The target is a PDZ domain-containing protein from a bony vertebrate, possibly a single domain of it: MSKVIQKKNHWITKVNDCLVIRGACRELNVDLRGGAEHGEFAYIGQVREDAVVYQDGKLCEGELLLEVEGLPVSGLPLYDILNVIKFCKDPVRLKTVRQAGSLEFSPGIDMKPA

The starting binder is a nanobody (VHH): DVQLVESGGGLVQPGGSLRLSCAASGFTFSYFAMGWFRQAPGKEREFIGTIFSSGGREWYAVSEKGRFTISRDNSKNTLYLQMNSLRPEDTAVYYCARATRSAPPGIYDYWGQGTLVTVSS

The two are predicted to dock like this:
Amino acid sequence: MSKVIQKKNHWITKVNDCLVIRGACRELNVDLRGGAEHGEFAYIGQVREDAVVYQDGKLCEGELLLEVEGLPVSGLPLYDILNVIKFCKDPVRLKTVRQAGSLEFSPGIDMKPA
Amino acid sequence: DVQLVESGGGLVQPGGSLRLSCAASGFTFSYFAMGWFRQAPGKEREFIGTIFSSGGREWYAVSEKGRFTISRDNSKNTLYLQMNSLRPEDTAVYYCARATRSAPPGIYDYWGQGTLVTVSS
């Protein structure tokens, strides 16, 4: 039995695979922001922590959105990504990763200093 | 005026194939994601899938993955649905629709009149 575990590069190994249950209200309770129509990658905005229901994993504000329901979202406008979410079944599968530099602030804190 | 006109429906035997077309006019077709829907008798309208404006990417919401293929030809302003290995359960009116770009996301604002597909021996 090996007791030594090689530490991985933390930001590279932080790919998060999350399953969110919306239920009868069909609300994700997680804001998605950005998208190609704004010249941005899509990312996780505010998470309504007292309302969101996970089947697996968790989402953190500021994480970059990589996939929705197996669809790579790079280069898509946000409205196309939200269309997929509207028509998929529960649970909604989201793959995310922590952005470089975004790990310097806590979720829910203002991302633009005054 | 935005118009979407489906064609290519008809009677087909189980196991057969059919390709539906949707002719679009009145807007810049290449700027919009497009979707296919169907409605079987007595059932609610069902989303089949979408093809994005960026081309080369599709997403399919139903278990029809692998039997149905959405494509588009922007030079002809035409959306296609290729249906293979058809079953009687695929009998429905098939609709094409245009996804919005400026209204709440996930909304389809213009619809065709539909084309009937009947799968029966």

Residues are numbered sequentially along each chain, not by an antibody scheme. All structures and binding outcomes here are computed predictions, not measurements.

The site comprises a target loop, from Glu69 to Pro77, and the helix that follows, from Tyr79 to Phe87. It mixes nonpolar side chains such as Leu71, Leu76 and Val84 with polar ones such as Asp80, Asn83 and Lys86. The binder's CDR2 covers the loop and part of the helix, CDR3 lies along the helix, and framework residues Phe37 and Phe47 rest against target Phe87.

Q: Binder Ala33, in CDR1, only grazes target Asp80. How does A33K compare with the starting design?

A: Predicted binding is sharply reduced, and no reliable bound structure emerges. Lysine could in principle pair with aspartate, but it is probably too long for this space.

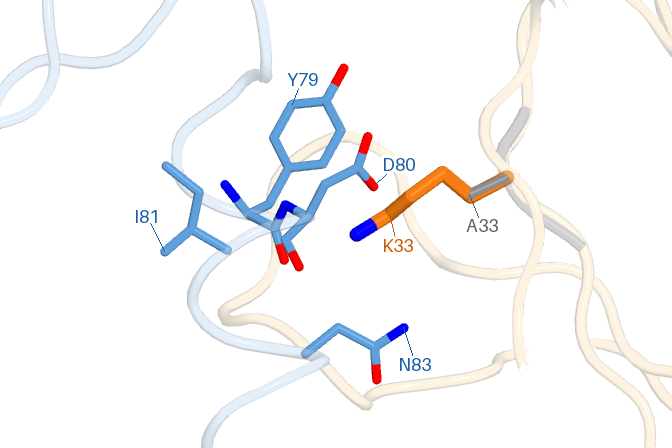
A33K overlaid on the earlier pose, with the old side chain gray, the new one orange, and target Tyr79, Asp80, Ile81 and Asn83 blue. These views use one predicted model apiece and draw its polar contacts as dashes; some don't hold up in repeat predictions, and the text doesn't count them.

Q: In CDR3, binder Arg101 lies against target Tyr79. What does R101L do?

A: The swap is predicted to be very damaging. The complex cannot be modelled with confidence. Arginine can lay its flat, charged tip on an aromatic ring, and the shorter, branched leucine may be unable to replace that contact.

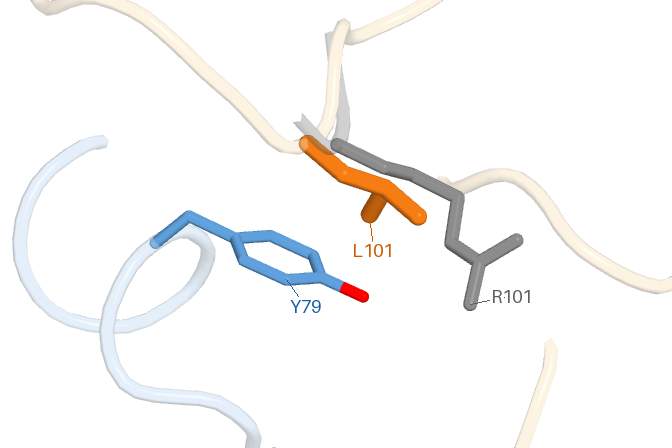
R101L on the earlier pose, beside target Tyr79.

Q: Binder Arg57, in CDR2, hydrogen-bonds to the backbone of target Pro72 and Ser74 and touches Leu76. How does R57W fare?

A: This design is expected to be a much weaker binder, and its placement is uncertain. Tryptophan offers nonpolar surface, but its lone ring NH probably cannot bridge the loop's backbone as arginine does.

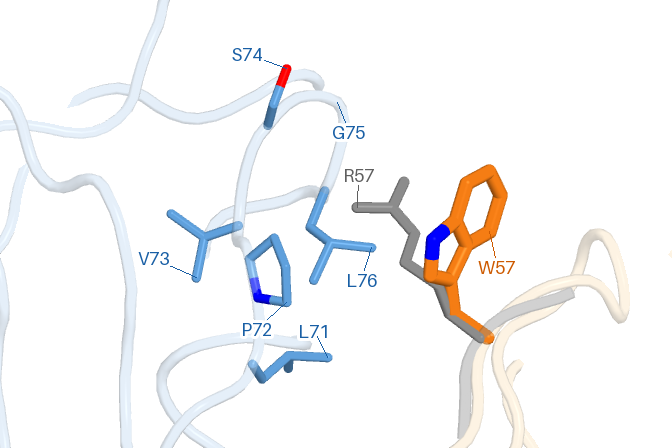
R57W on the earlier pose, beside target residues Leu71 through Leu76.

Q: Binder Trp59, also in CDR2, hydrogen-bonds to the backbone of target Glu69 and contacts Glu69, Leu71, Val84, Phe87 and Cys88. What follows from W59Y?

A: A large predicted loss follows, with no dependable pose. Tyrosine is still aromatic, but its smaller ring likely covers too little of this broad patch between loop and helix.

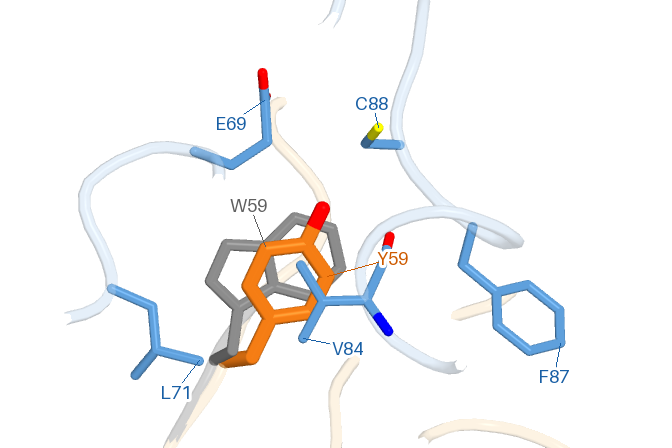
W59Y on the earlier pose, among target Glu69, Leu71, Val84, Phe87 and Cys88.

Q: The backbone of binder Gly106, in CDR3, hydrogen-bonds to target Lys86. What is the effect of G106Y?

A: Predicted binding is greatly reduced, and the new contacts cannot be assigned. Where the backbone itself meets the target, there may be no room for a ring.

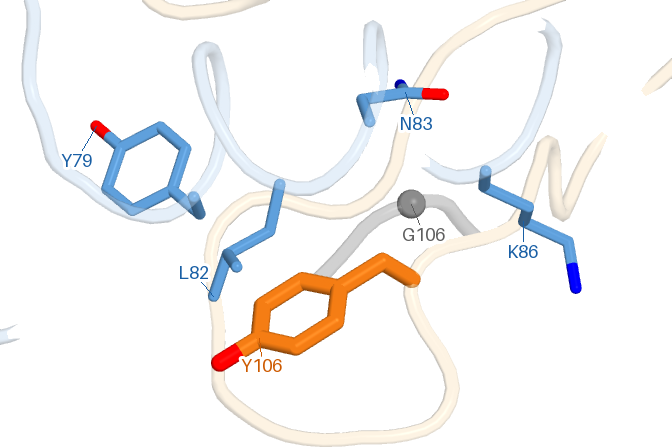
G106Y with target Tyr79, Leu82, Asn83 and Lys86.

Q: Binder Tyr108, in CDR3, hydrogen-bonds to target Asn83 and leans on Phe87. How does Y108H compare?

A: It brings a large predicted gain and becomes the running best. His108 keeps the Phe87 contact but gives up the bond to Asn83, while the backbone of binder Gly106 switches its hydrogen bond from target Lys86 to Asn83. The smaller ring may let CDR3 settle more comfortably on the helix, so a lost hydrogen bond should be judged alongside what its neighbors do.

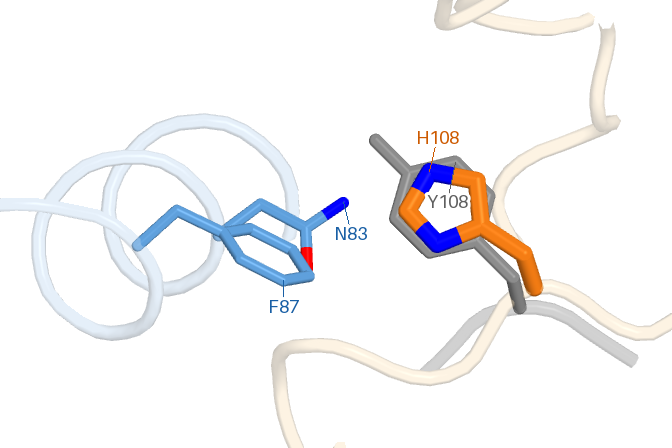
Y108H with target Asn83 and Phe87.

Q: With Y108H carried forward, binder Phe52 in CDR2 sits against target Leu71, Leu76, Asp80 and Val84. What does F52W do?

A: The swap is predicted to be severely damaging, leaving no trustworthy model of the complex. Phenylalanine seems to fit this mostly nonpolar patch closely, and tryptophan may overfill it.

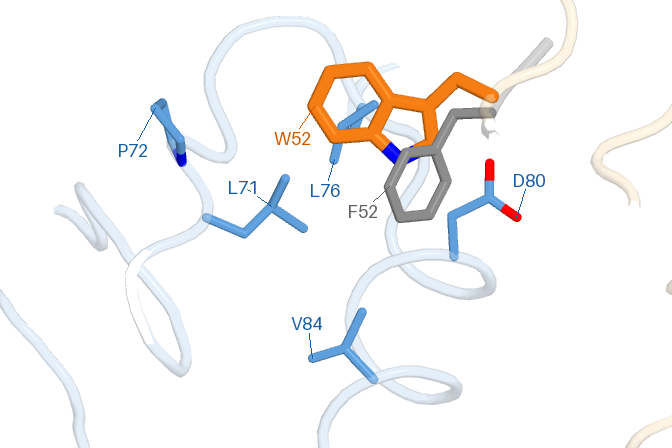
F52W on the earlier pose, among target Leu71, Pro72, Leu76, Asp80 and Val84.

Q: Binder Arg101 still contacts target Tyr79 in the running best. How does R101F fare?

A: A much weaker binder is expected, with no clear bound arrangement. Phenylalanine can stack with tyrosine in principle, but a purely nonpolar ring apparently does not supply what arginine does here.

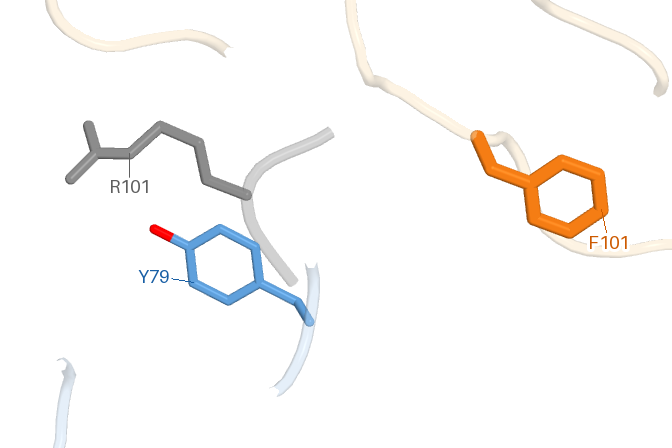
R101F on the earlier pose, beside target Tyr79.

Q: The backbone of binder Gly106 now bonds to target Asn83. What happens with G106F?

A: Predicted binding is heavily reduced, and the nanobody cannot be placed reliably. The result matches that of tyrosine, suggesting that the trouble lies in added bulk or lost glycine flexibility and not in the hydroxyl.

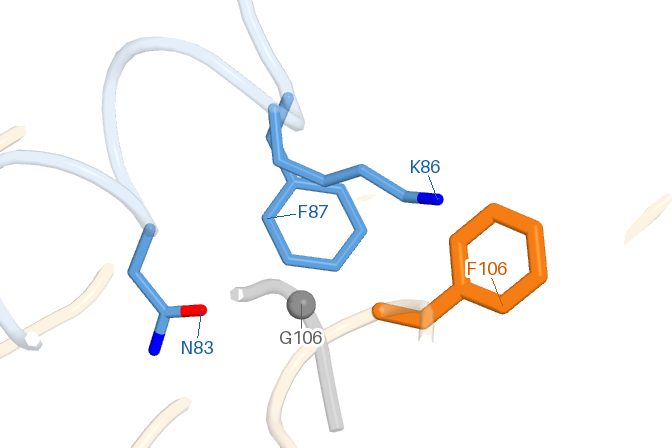
G106F on the earlier pose, near target Asn83, Lys86 and Phe87.

Q: Binder Trp59 retains its bond to target Glu69 and its contacts from there to Cys88. What does W59Y do in the presence of His108?

A: It again causes a large predicted loss and an uncertain pose. The change in CDR3 does not appear to relieve the need for tryptophan's wider ring in CDR2.

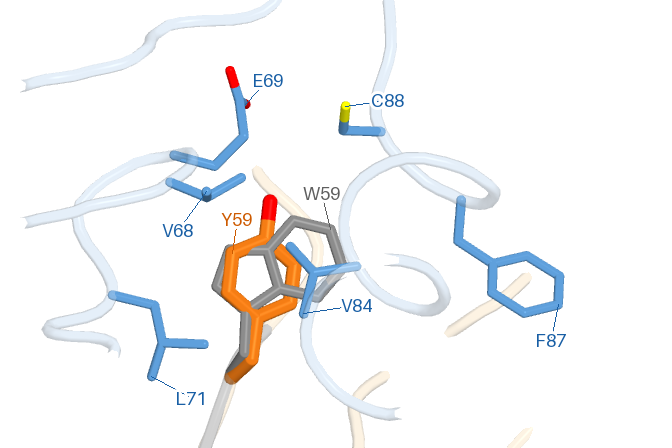
W59Y on the earlier pose, among target Val68, Glu69, Leu71, Val84, Phe87 and Cys88.

Q: R101A cuts the binder side chain that meets target Tyr79 down to a methyl group. What is the outcome?

A: The swap is predicted to be highly damaging, and no credible interface forms. Alanine is unlikely to clash, so the result suggests that the contact with Tyr79 is itself valuable.

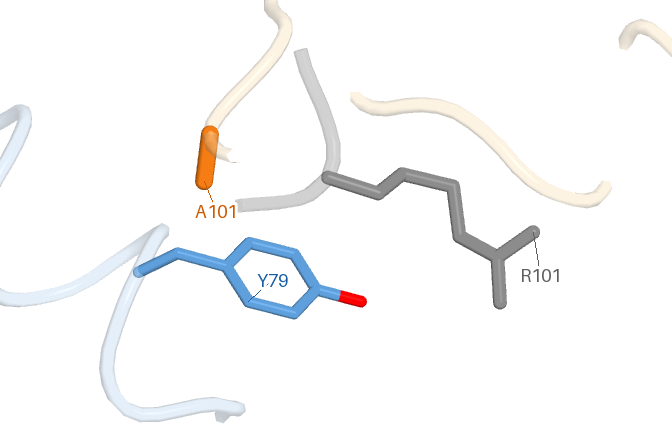
R101A on the earlier pose, beside target Tyr79.

Q: G106Q adds a flexible, polar side chain where the binder's backbone bonds to target Asn83. How does this design compare?

A: It is expected to be a far weaker binder, with no well-defined pose. Since glutamine fares like the aromatic rings, the position probably needs glycine's small size or the backbone angles it allows.

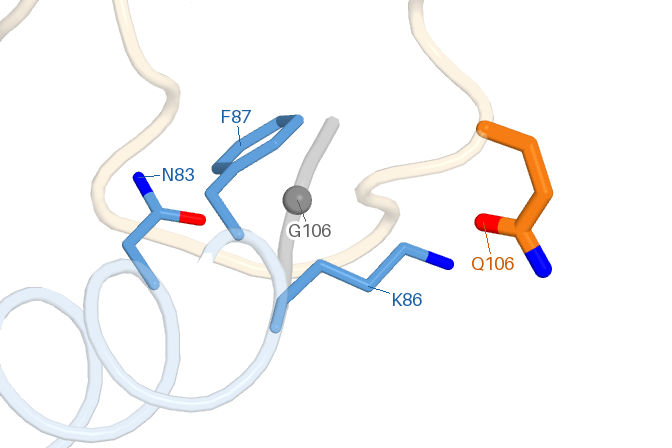
G106Q on the earlier pose, near target Asn83, Lys86 and Phe87.

Q: R101E reverses the binder's charge next to target Tyr79. What does that do?

A: Predicted binding is strongly reduced, and the model is too uncertain to show contacts. A carboxylate is a poor partner for the electron-rich face of a ring, which may be why polarity alone is not enough.

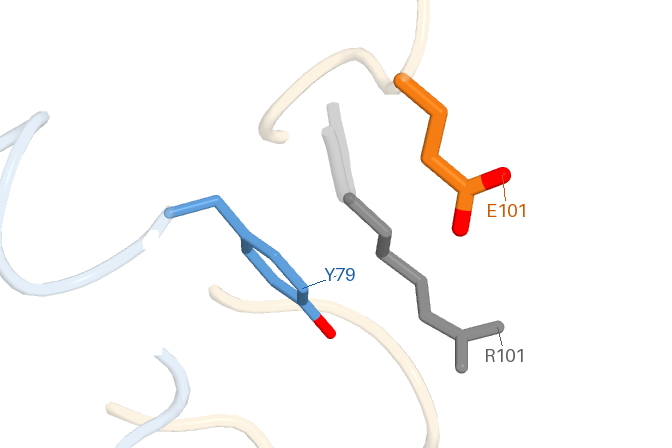
R101E on the earlier pose, beside target Tyr79.

Q: R101H replaces the same binder arginine, against target Tyr79, with a small polar ring. How does it fare?

A: This is a predicted loss, though a milder one than for leucine, phenylalanine, alanine or glutamate. His101 still lies against Tyr79. Its flat, nitrogen-containing ring may partly imitate arginine's tip, with less reach and usually no charge. The running best keeps Arg101.

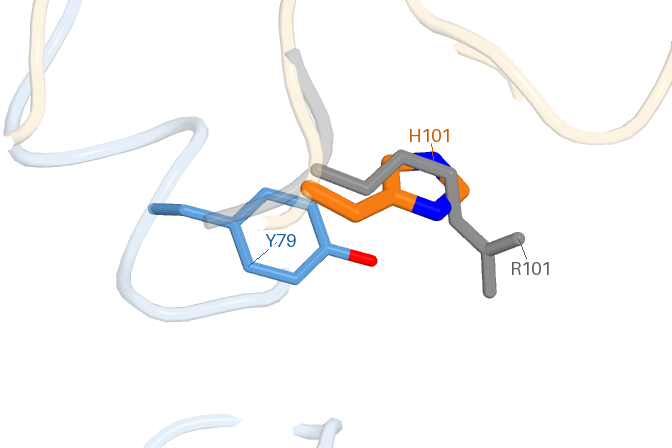
R101H with target Tyr79.

Q: F52Y adds a hydroxyl to the binder ring that touches target Leu71, Leu76, Asp80 and Val84. What is the effect?

A: The swap is predicted to be very damaging, and no convincing complex results. The hydroxyl may be crowded, or buried without a partner. Together with F52W, this points to a space with little room beyond phenylalanine.

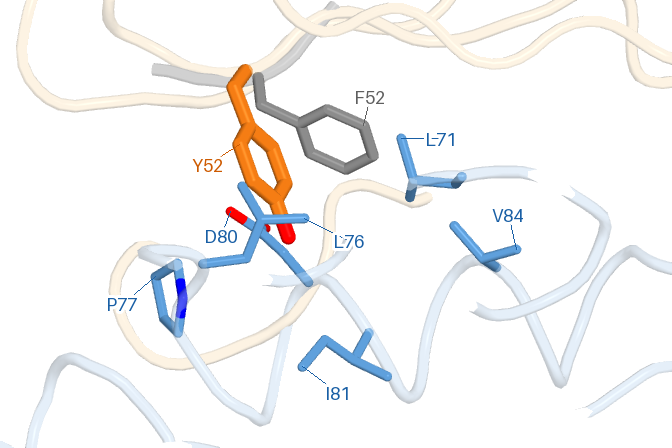
F52Y on the earlier pose, among target Leu71, Leu76, Pro77, Asp80, Ile81 and Val84.

Q: Binder Ala33 makes only glancing contact with target Asp80. What does A33S do?

A: Predicted binding is improved, and Y108H/A33S becomes the running best. Ser33 hydrogen-bonds to Asp80. Its hydroxyl seems to reach the aspartate without demanding the room that lysine would.

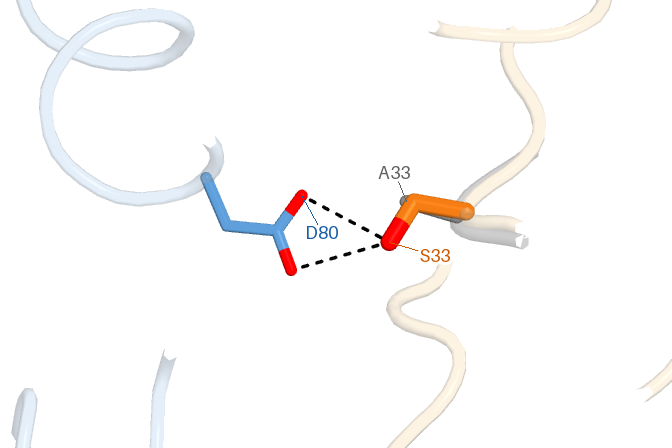
A33S with target Asp80.

Q: In this running best, binder Pro105 in CDR3 rests on target Leu82. How does P105G compare?

A: The swap is predicted to be advantageous and is kept. Gly105 only brushes target Tyr79, Leu82, Asn83 and Lys86, but neighboring binder Gly106 regains its backbone hydrogen bond to Lys86. The light contacts of Gly105 do not explain the gain by themselves. Removing proline's rigid ring may free the loop to make that bond.

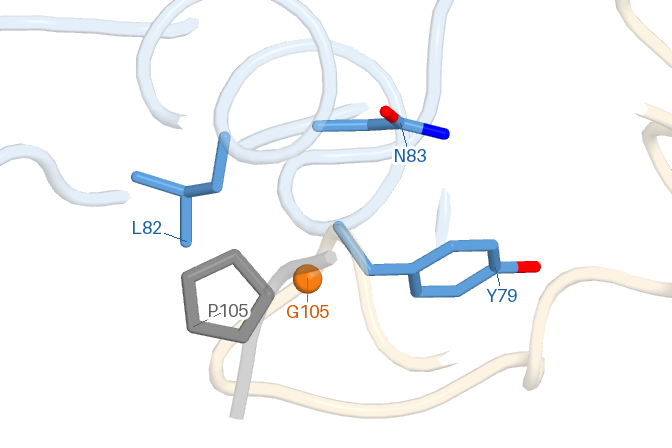
P105G with target Tyr79, Leu82 and Asn83.

The best design overall carries A33S/P105G/Y108H, has a confidently modelled interface, and is expected to be a much stronger binder than the start: DVQLVESGGGLVQPGGSLRLSCAASGFTFSYFSMGWFRQAPGKEREFIGTIFSSGGREWYAVSEKGRFTISRDNSKNTLYLQMNSLRPEDTAVYYCARATRSAPGGIHDYWGQGTLVTVSS

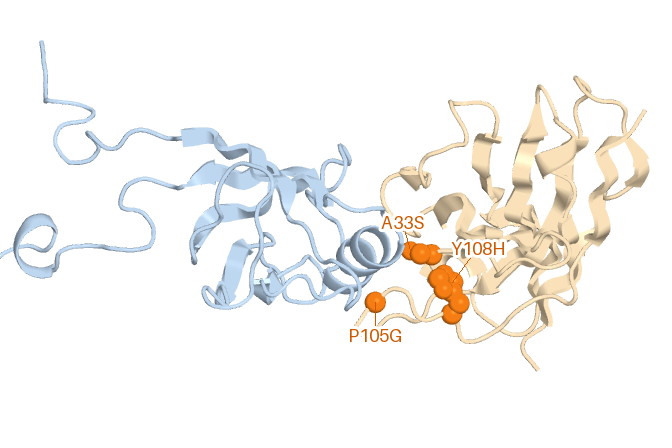
The whole final complex, with the target pale blue, the binder pale orange, and the side chains that differ from the start as orange spheres.

Against this target, the predictions favor a binder that covers the nonpolar surface with aromatic rings of closely matched size. Binder Phe52 lies over target Leu71, Leu76 and Val84, and binder Trp59 spans from target Glu69 to Cys88, although its hydrogen bond to Glu69 is absent from the final model. Binder Phe37 and Phe47, which were not varied, join His108 around target Phe87. Arginine is favored at binder position 57, where it bonds to the target loop's backbone, and at 101, where it meets target Tyr79.

Elsewhere along the helix, the predictions favor compact binder residues: serine at 33 to bond with target Asp80, histidine over tyrosine at 108, and glycine at 105 and 106, where the backbone approaches target Lys86. They argue against lysine at 33, a larger ring at 52, tryptophan at 57, the smaller tyrosine at 59, bulky side chains at 106, and nonpolar or acidic residues at 101, where even histidine falls short of arginine.